# Reshaping a nanobody against a cyanobacterial S23 ribosomal protein

The starting design is a 125-residue nanobody that sits against a mostly helical surface of the S23 ribosomal protein from Cyanophyceae.

Target sequence: MSQFLTRKQRYIIDQLPIRLGGIAANLARVNSFGKNPKNSKLVASLLRESAWFIEWSAPDTSLEFALELVEIQRQIVRWLADWSRIWNDELEREIVLAKSQNWSESLLIRSGLLEP

Starting nanobody: QVQLQESGGGLVQAGGSLRLSCAASGRTALLGQMGWFRQAPGKEREFVAAITTVFRITKYVDSVKGRFTISRDNSKNTVYLEMNSLKPEDTAVYYCGAKLRATLDFDDEGKYNYWGQGTQVTVSS

Predicted complex (target, then binder):
Amino acid sequence: MSQFLTRKQRYIIDQLPIRLGGIAANLARVNSFGKNPKNSKLVASLLRESAWFIEWSAPDTSLEFALELVEIQRQIVRWLADWSRIWNDELEREIVLAKSQNWSESLLIRSGLLEP
Amino acid sequence: QVQLQESGGGLVQAGGSLRLSCAASGRTALLGQMGWFRQAPGKEREFVAAITTVFRITKYVDSVKGRFTISRDNSKNTVYLEMNSLKPEDTAVYYCGAKLRATLDFDDEGKYNYWGQGTQVTVSS
């Protein structure tokens, strides 16, 4: 079944908590894989997929939550628009990793998926 | 790396209001959570309120719920504590804290990486 579906179609089959978990997982992987400078393309693809997942989930969330998700998406798009400069600047790269990790953690808390 | 500066403390009559500010500077992009703790003379530092830097998830100690409001200004990296209906029991030095991770243990002071120097709040009866 999944081999005949688009990425969007596969993603939206899951209930909203699972879909939000997918965003959080990608953003955590940005932090972990991004520590290796050779992973520029992988990190960019994780960020791009995160922006797609946000677009496909935000309409199913409350207005307040959706506004925060869209701000994350906007930052991702800004980074990707200038990716070569961002990735090759150690300070900018560190910001990408740190923000992505904080977005992941906060999203898990907000969505109720994180257990104490 | 991150410096925190509190302001807005002072002397106020019971029932009055104050607004505390905590300005963060330095590598603030790394912060996941900020909060307020307070310490009265002869007492241990206690949790007051905290807020996450993303999604503005808040938590308050029960004794201040309905009276205090924590908020955050993203553009200035500043967190505020609006304190209304102040009581003499609120008298303390108020400390701003910040941590690198957003976690469910909002009130665990040992998890906060950075602290301000504190601002005195005195509520007279």

Numbering runs sequentially along each chain, with no antibody scheme. Structures and outcomes alike come from computation, so every verdict here is a prediction rather than a measurement.

In CDR1, R27 forms a salt bridge with target E94, A29 rests against target I95, and L30 and L31 make backbone hydrogen bonds to target N102. In CDR2, F55 nestles among the target's F65, E68, L69, I72, S106, L107 and R110. Around it, V54 meets target W103, R56 pairs with target E68, and I57 lies along target I109 and R110. In CDR3, R101 and the A102 backbone engage target E105, while L104 covers target I109 and L114.

Each round makes substitutions in the current lead, initially this design, and is judged against it.

## Round 1: L30F and R56K

L30F and R56K leave predicted binding about the same, and the starting design stays. F30 keeps the backbone hydrogen bond to target N102 and lays its ring against target E94 and A98. K56 remains positive but only grazes target E68, losing arginine's salt bridge. The changes may offset each other, or both may matter little.

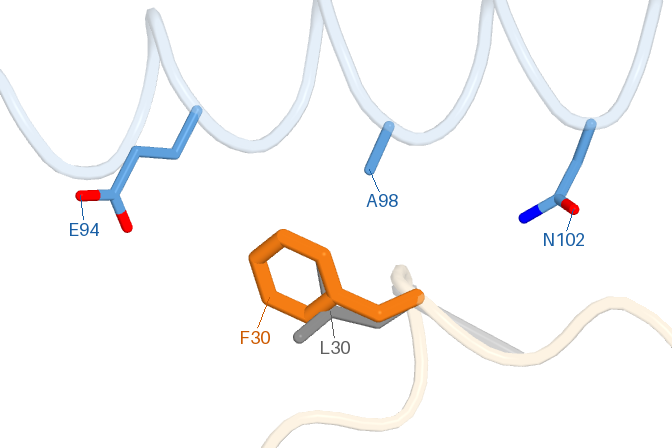
L30F beside target E94, A98 and N102, with the old side chain gray, the new one orange and target residues blue. Here and below, any dashes link polar atoms that lie close in one sampled model; the description keeps to bonds found in a majority of the models.

## Round 2: R56S and L100K

R56S with L100K is predicted to improve binding, and the pair becomes the current lead. The short S56 gives up the salt bridge to target E68, while K100 in CDR3 only brushes target N102, as leucine did. These contacts don't explain the gain, though they suggest that the bridge is dispensable.

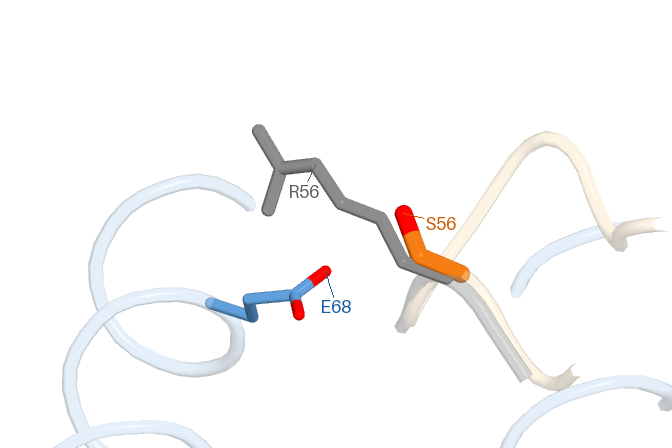
R56S near target E68.

## Round 3: V54S and K99R

With V54S and K99R, the modelled interface improves, and both are carried forward. Valine leaned against target W103 and S106, whereas serine's hydroxyl can hydrogen bond, and S54 does so with W103. Position 99 in CDR3 has no lasting target contact either way.

Backbone hydrogen bonds to target N102 also move from L30 and L31 to K100 and A102, and I57 gains contact with target S106. The benefit could come from the new polar bond or this wider resettling.

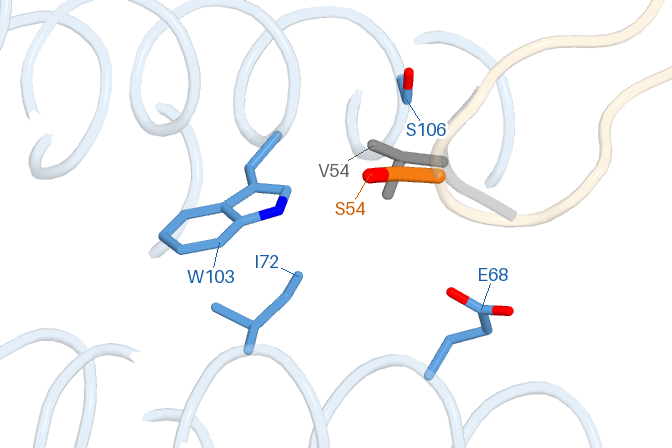
V54S among target E68, I72, W103 and S106.

## Round 4: A29E and F55Y

A29E and F55Y come out far behind in the prediction. The nanobody can no longer be placed reliably, so there are no new contacts to read. Glutamate puts a charge where alanine met the nonpolar target I95, and tyrosine adds a hydroxyl to a ring surrounded partly by target F65, L69, I72 and L107. Either could be costly.

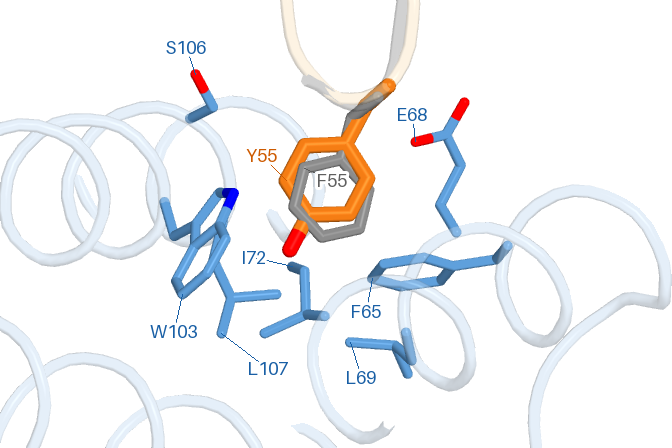
F55Y with target F65, E68, L69, I72, W103, S106 and L107.

## Round 5: R27L and G32Y

The predicted effect of R27L and G32Y is negative. L27 lies against target L91 but cannot reproduce arginine's hydrogen bond to that residue's backbone or its salt bridge with target E94. Y32 presses against target N102, which glycine hardly reached, while K100 and A102 lose their bonds to it and I57 leaves target R110. The added bulk seems a poor trade for those polar links.

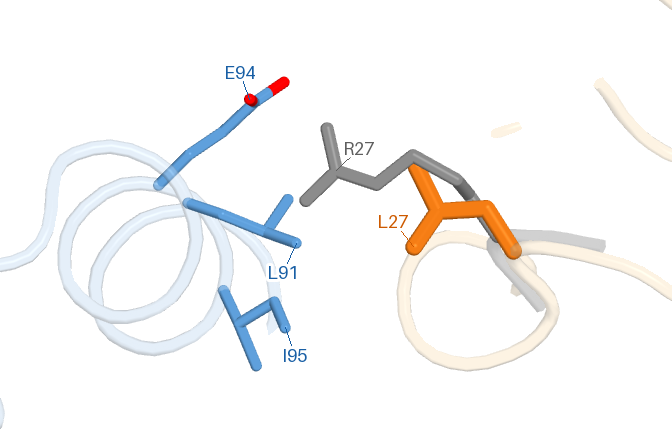
R27L near target L91, E94 and I95.

## Round 6: T103I and L104Y

T103I and L104Y make little difference to predicted binding and are not kept. I103 settles against target E105, where threonine merely skimmed target I109. Y104 retains leucine's contacts with target I109 and E115 but loses L114 and P116. Larger side chains here appear to redistribute contact without adding much.

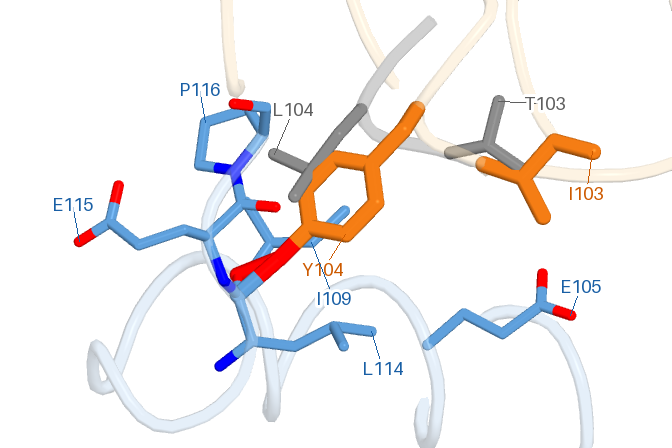
L104Y and T103I beside target E105, I109, L114, E115 and P116.

## Round 7: G32N and F55K

G32N with F55K is predicted to impair binding severely, and no dependable docking arrangement emerges. Lysine might look like a partner for target E68, but it replaces a flat, nonpolar ring with a flexible, charged chain in a largely hydrophobic patch. Asparagine may also restrict a backbone shape that G32 allowed near target N102.

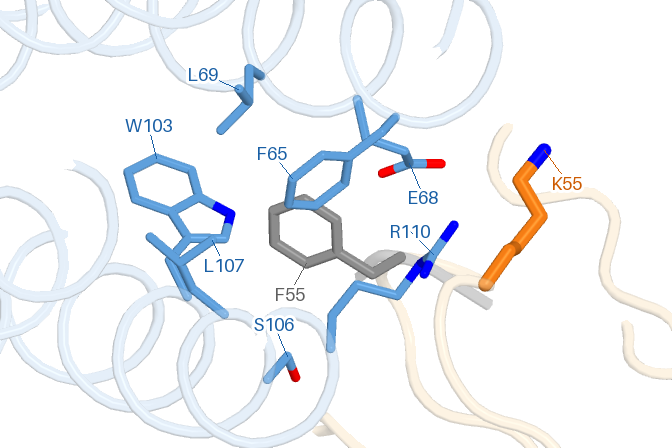
F55K laid onto the earlier design's pose, with target F65, E68, L69, W103, S106, L107 and R110.

## Round 8: F55H and R101N

Under F55H and R101N, the modelled interface deteriorates sharply, and the nanobody's position is again uncertain. Histidine keeps a ring, but a smaller, more polar one that probably suits the patch around target L69 and L107 less well. Neutral asparagine cannot preserve R101's salt bridge with target E105. Both loops change at once, so the blame can't be divided.

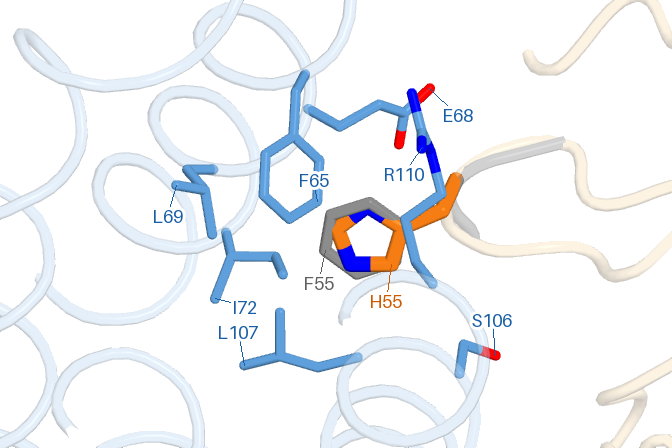
F55H laid onto the earlier design's pose, among target F65, E68, L69, I72, S106, L107 and R110.

## Round 9: L30D and T103S

L30D and T103S come out behind in the prediction. In the current lead, L30 rests against target E94 and I95. D30 trades this for a backbone hydrogen bond to target N102 and may be repelled by E94. S103, like threonine, scarcely reaches target I109. Elsewhere, A102 loses its bond to target N102 and L104 slips off target L114.

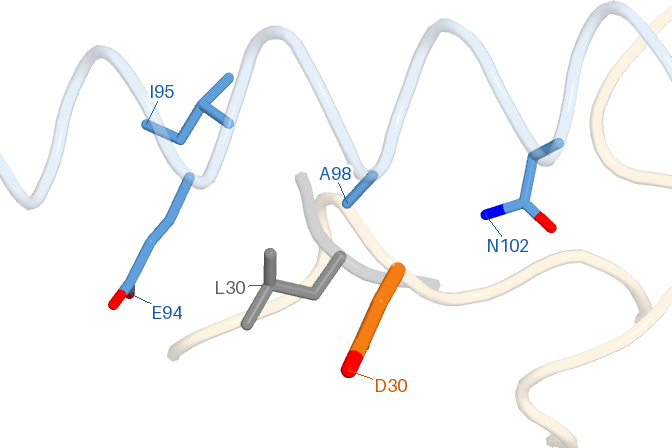
L30D near target E94, I95, A98 and N102.

## Round 10: T52V and S54A

For T52V and S54A, the predicted effect is negative. Each removes a hydroxyl from CDR2. Position 52 stays at the fringe of target S106, but A54 cannot make serine's hydrogen bond to target W103, a plausible source of the loss. S56 gains a hydrogen bond to target E68, while A102 loses its bond to target N102.

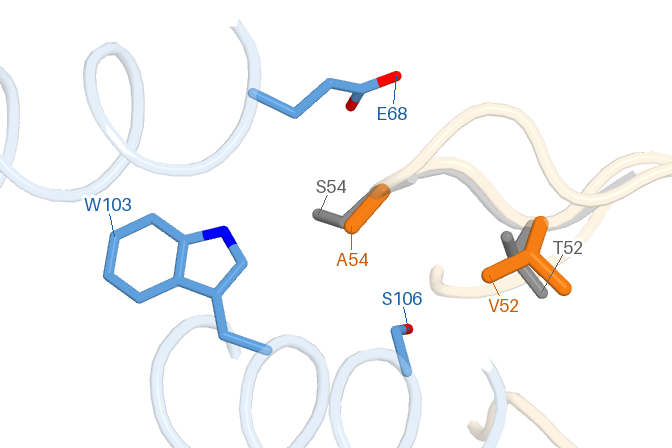
S54A and T52V beside target E68, W103 and S106.

## Round 11: L30Y and L104Y

Together, L30Y and L104Y are predicted to impair binding. Y30 exchanges leucine's packing for contact with target A98, a hydrogen bond to target E94 and a backbone bond to target N102. Y104 keeps leucine's contacts and adds hydrogen bonds to the backbone of target I109 and L114.

However, S54 loses its bond to target W103, and K100 and A102 lose theirs to target N102. Gains at the edges seem to come at the center's expense.

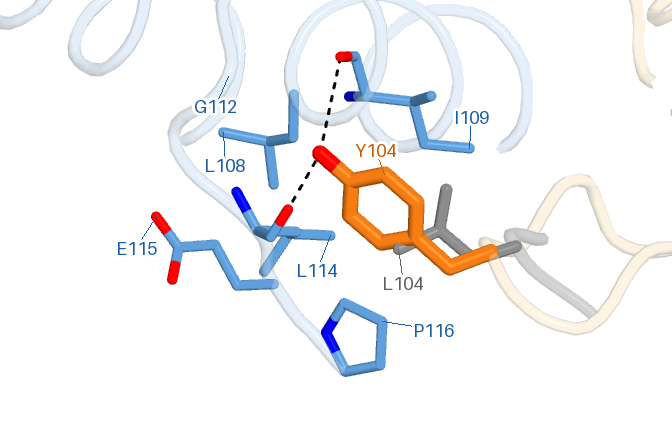
L104Y with target L108, I109, G112, L114, E115 and P116.

## Round 12: L31H and A102L

The modelled interface deteriorates with L31H and A102L. Position 31 remains only marginally in touch with target N102. L102 lies against target E105 and S106 in place of alanine's backbone bond to N102, and L104 loses target L114. The larger side chain may nudge CDR3 out of its seat.

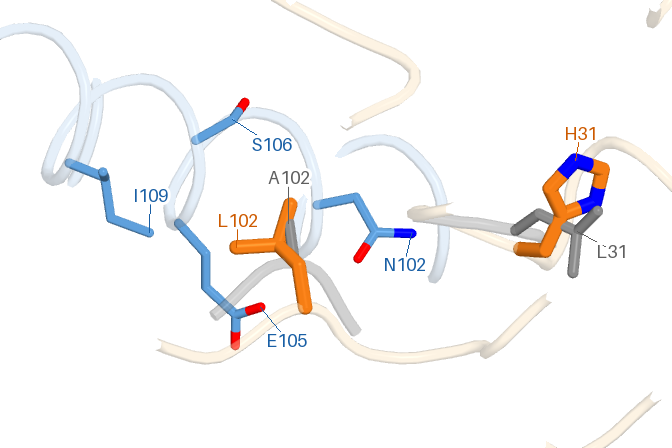
A102L and L31H near target N102, E105, S106 and I109.

## Round 13: S54R and F55Y

S54R and F55Y have a strongly negative predicted effect, and the nanobody docks differently. Instead of serine's bond to target W103, R54 forms a salt bridge with target D14. Y55 abandons phenylalanine's patch for target Y11, G22 and F53. These new contacts probably signal a poor fit at the original site more than a useful alternative.

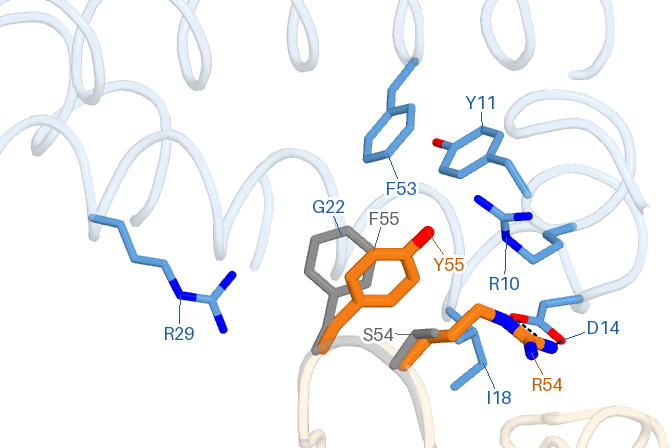
F55Y and S54R, with the old binder laid onto the new pose, near target R10, Y11, D14, I18, G22, R29 and F53.

## Round 14: G32I and R101K

G32I and R101K fall far behind in the prediction. Lysine keeps the charge but makes no persistent target contact, suggesting that pairing with target E105 relies on arginine's reach and broad guanidinium group. I32 moves against target N102, and K100 loses its bond there. R27 and L30 also lose their hold on target E94, so the disruption spans two loops.

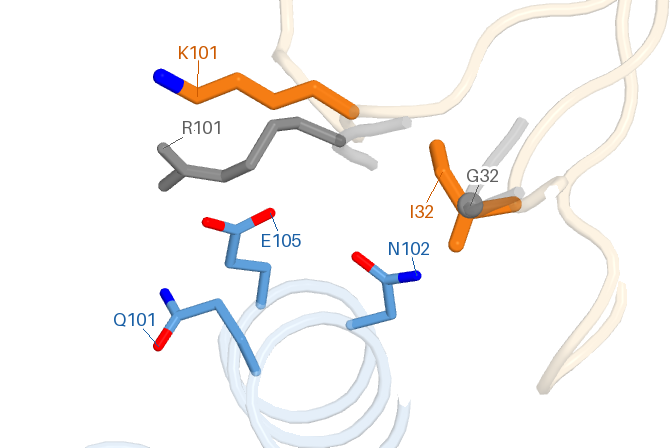
R101K and G32I beside target Q101, N102 and E105.

## Round 15: R101N and A102Y

R101N with A102Y is predicted to impair binding. The short, neutral N101 loses the salt bridge to target E105 and only skims target N102. Y102 replaces alanine's backbone bond with packing against target N102 and S106. The ring may compensate in part, but apparently not enough.

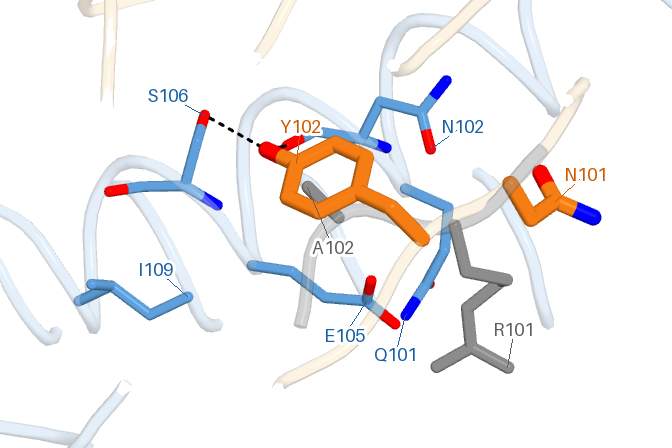
A102Y and R101N with target Q101, N102, E105, S106 and I109.

## Round 16: Q33I and N113Q

Q33I and N113Q come out ahead in the prediction and join the current lead. Neither position, in CDR1 and CDR3 respectively, holds onto the target before or after. T103 gains contact with target E105, and the A102 backbone now bonds to E105 instead of target N102. An indirect effect on loop shape is possible, but the contacts don't establish the cause.

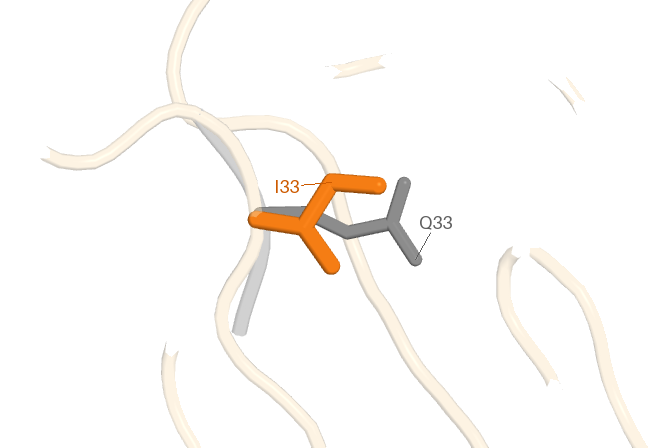
Q33I, with no target residue close enough to be drawn.

## Round 17: R27L and R101M

With R27L and R101M, the modelled interface deteriorates badly. L27 no longer engages target L91 or E94. M101 lies along target N102, E105 and S106 but has no charge for a salt bridge, and K100 loses its bond to N102. Nonpolar contact appears unable to replace the two arginine–glutamate pairs.

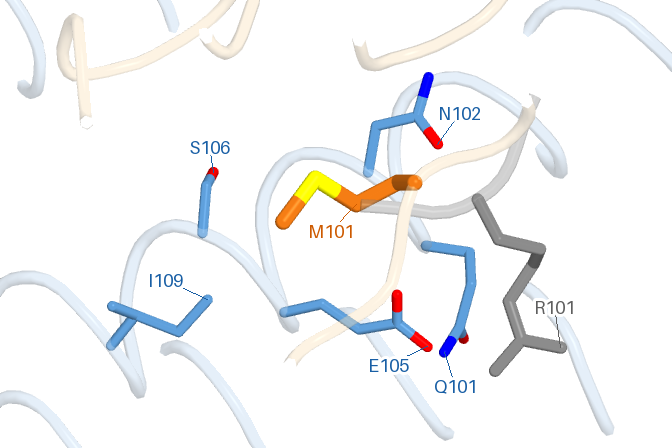
R101M near target Q101, N102, E105, S106 and I109.

## Round 18: L30E and A102R

L30E and A102R are predicted to impair binding greatly, leaving no trustworthy placement for the nanobody. Glutamate brings negative charge to where leucine met target E94 and I95. Arginine could in principle pair with target E105, but may be too bulky where alanine's backbone already bonds to it.

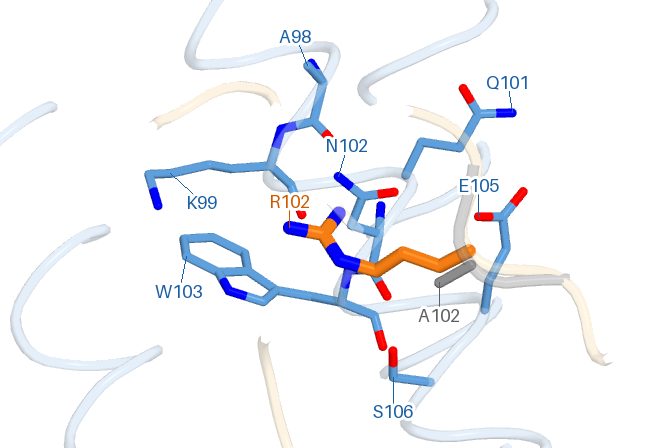
A102R laid onto the earlier design's pose, with target A98, K99, Q101, N102, W103, E105 and S106.

## The final design

The best design overall is the round 16 lead, which comes out far ahead of the start in the prediction and has a confidently modelled interface. It carries Q33I, V54S, R56S, K99R, L100K and N113Q. These arrived in pairs, so none can take individual credit.

Final nanobody: QVQLQESGGGLVQAGGSLRLSCAASGRTALLGIMGWFRQAPGKEREFVAAITTSFSITKYVDSVKGRFTISRDNSKNTVYLEMNSLKPEDTAVYYCGARKRATLDFDDEGKYQYWGQGTQVTVSS

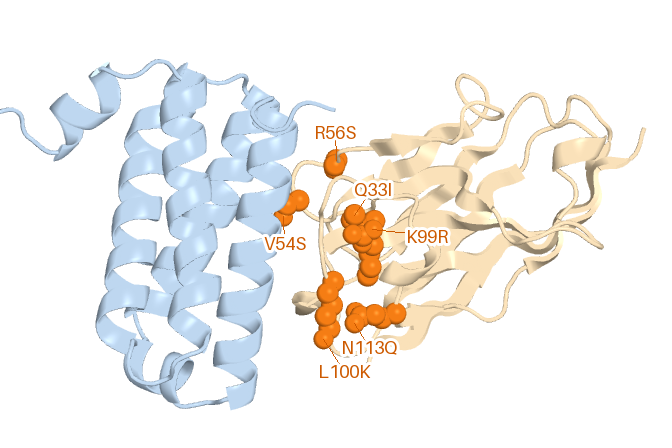
The whole final complex, with the target pale blue, the binder pale orange and side chains that differ from the start as orange spheres.

## What this target wants from a binder

The predictions favor phenylalanine at binder position 55, in the patch around target F65, L69, I72 and L107. Every variant with tyrosine, histidine or lysine there falls far behind, although each carries a second substitution. Next door, they favor a small hydrogen-bonding side chain, S54, facing target W103. Position 56 needs no salt bridge.

They also favor arginines at binder positions 27 and 101, paired with target E94 and E105, with even lysine looking inadequate at 101. Nonpolar A29 and L30 suit target I95, while I57 and L104 suit the stretch around target I109. Aromatic rings at 30 and 104 bring no net predicted gain.

The predictions argue against acidic residues at binder positions 29 and 30, and against enlarging G32 or A102, where extra bulk may disturb backbone hydrogen bonds to target N102 and E105. New contacts are best avoided when they displace this existing network.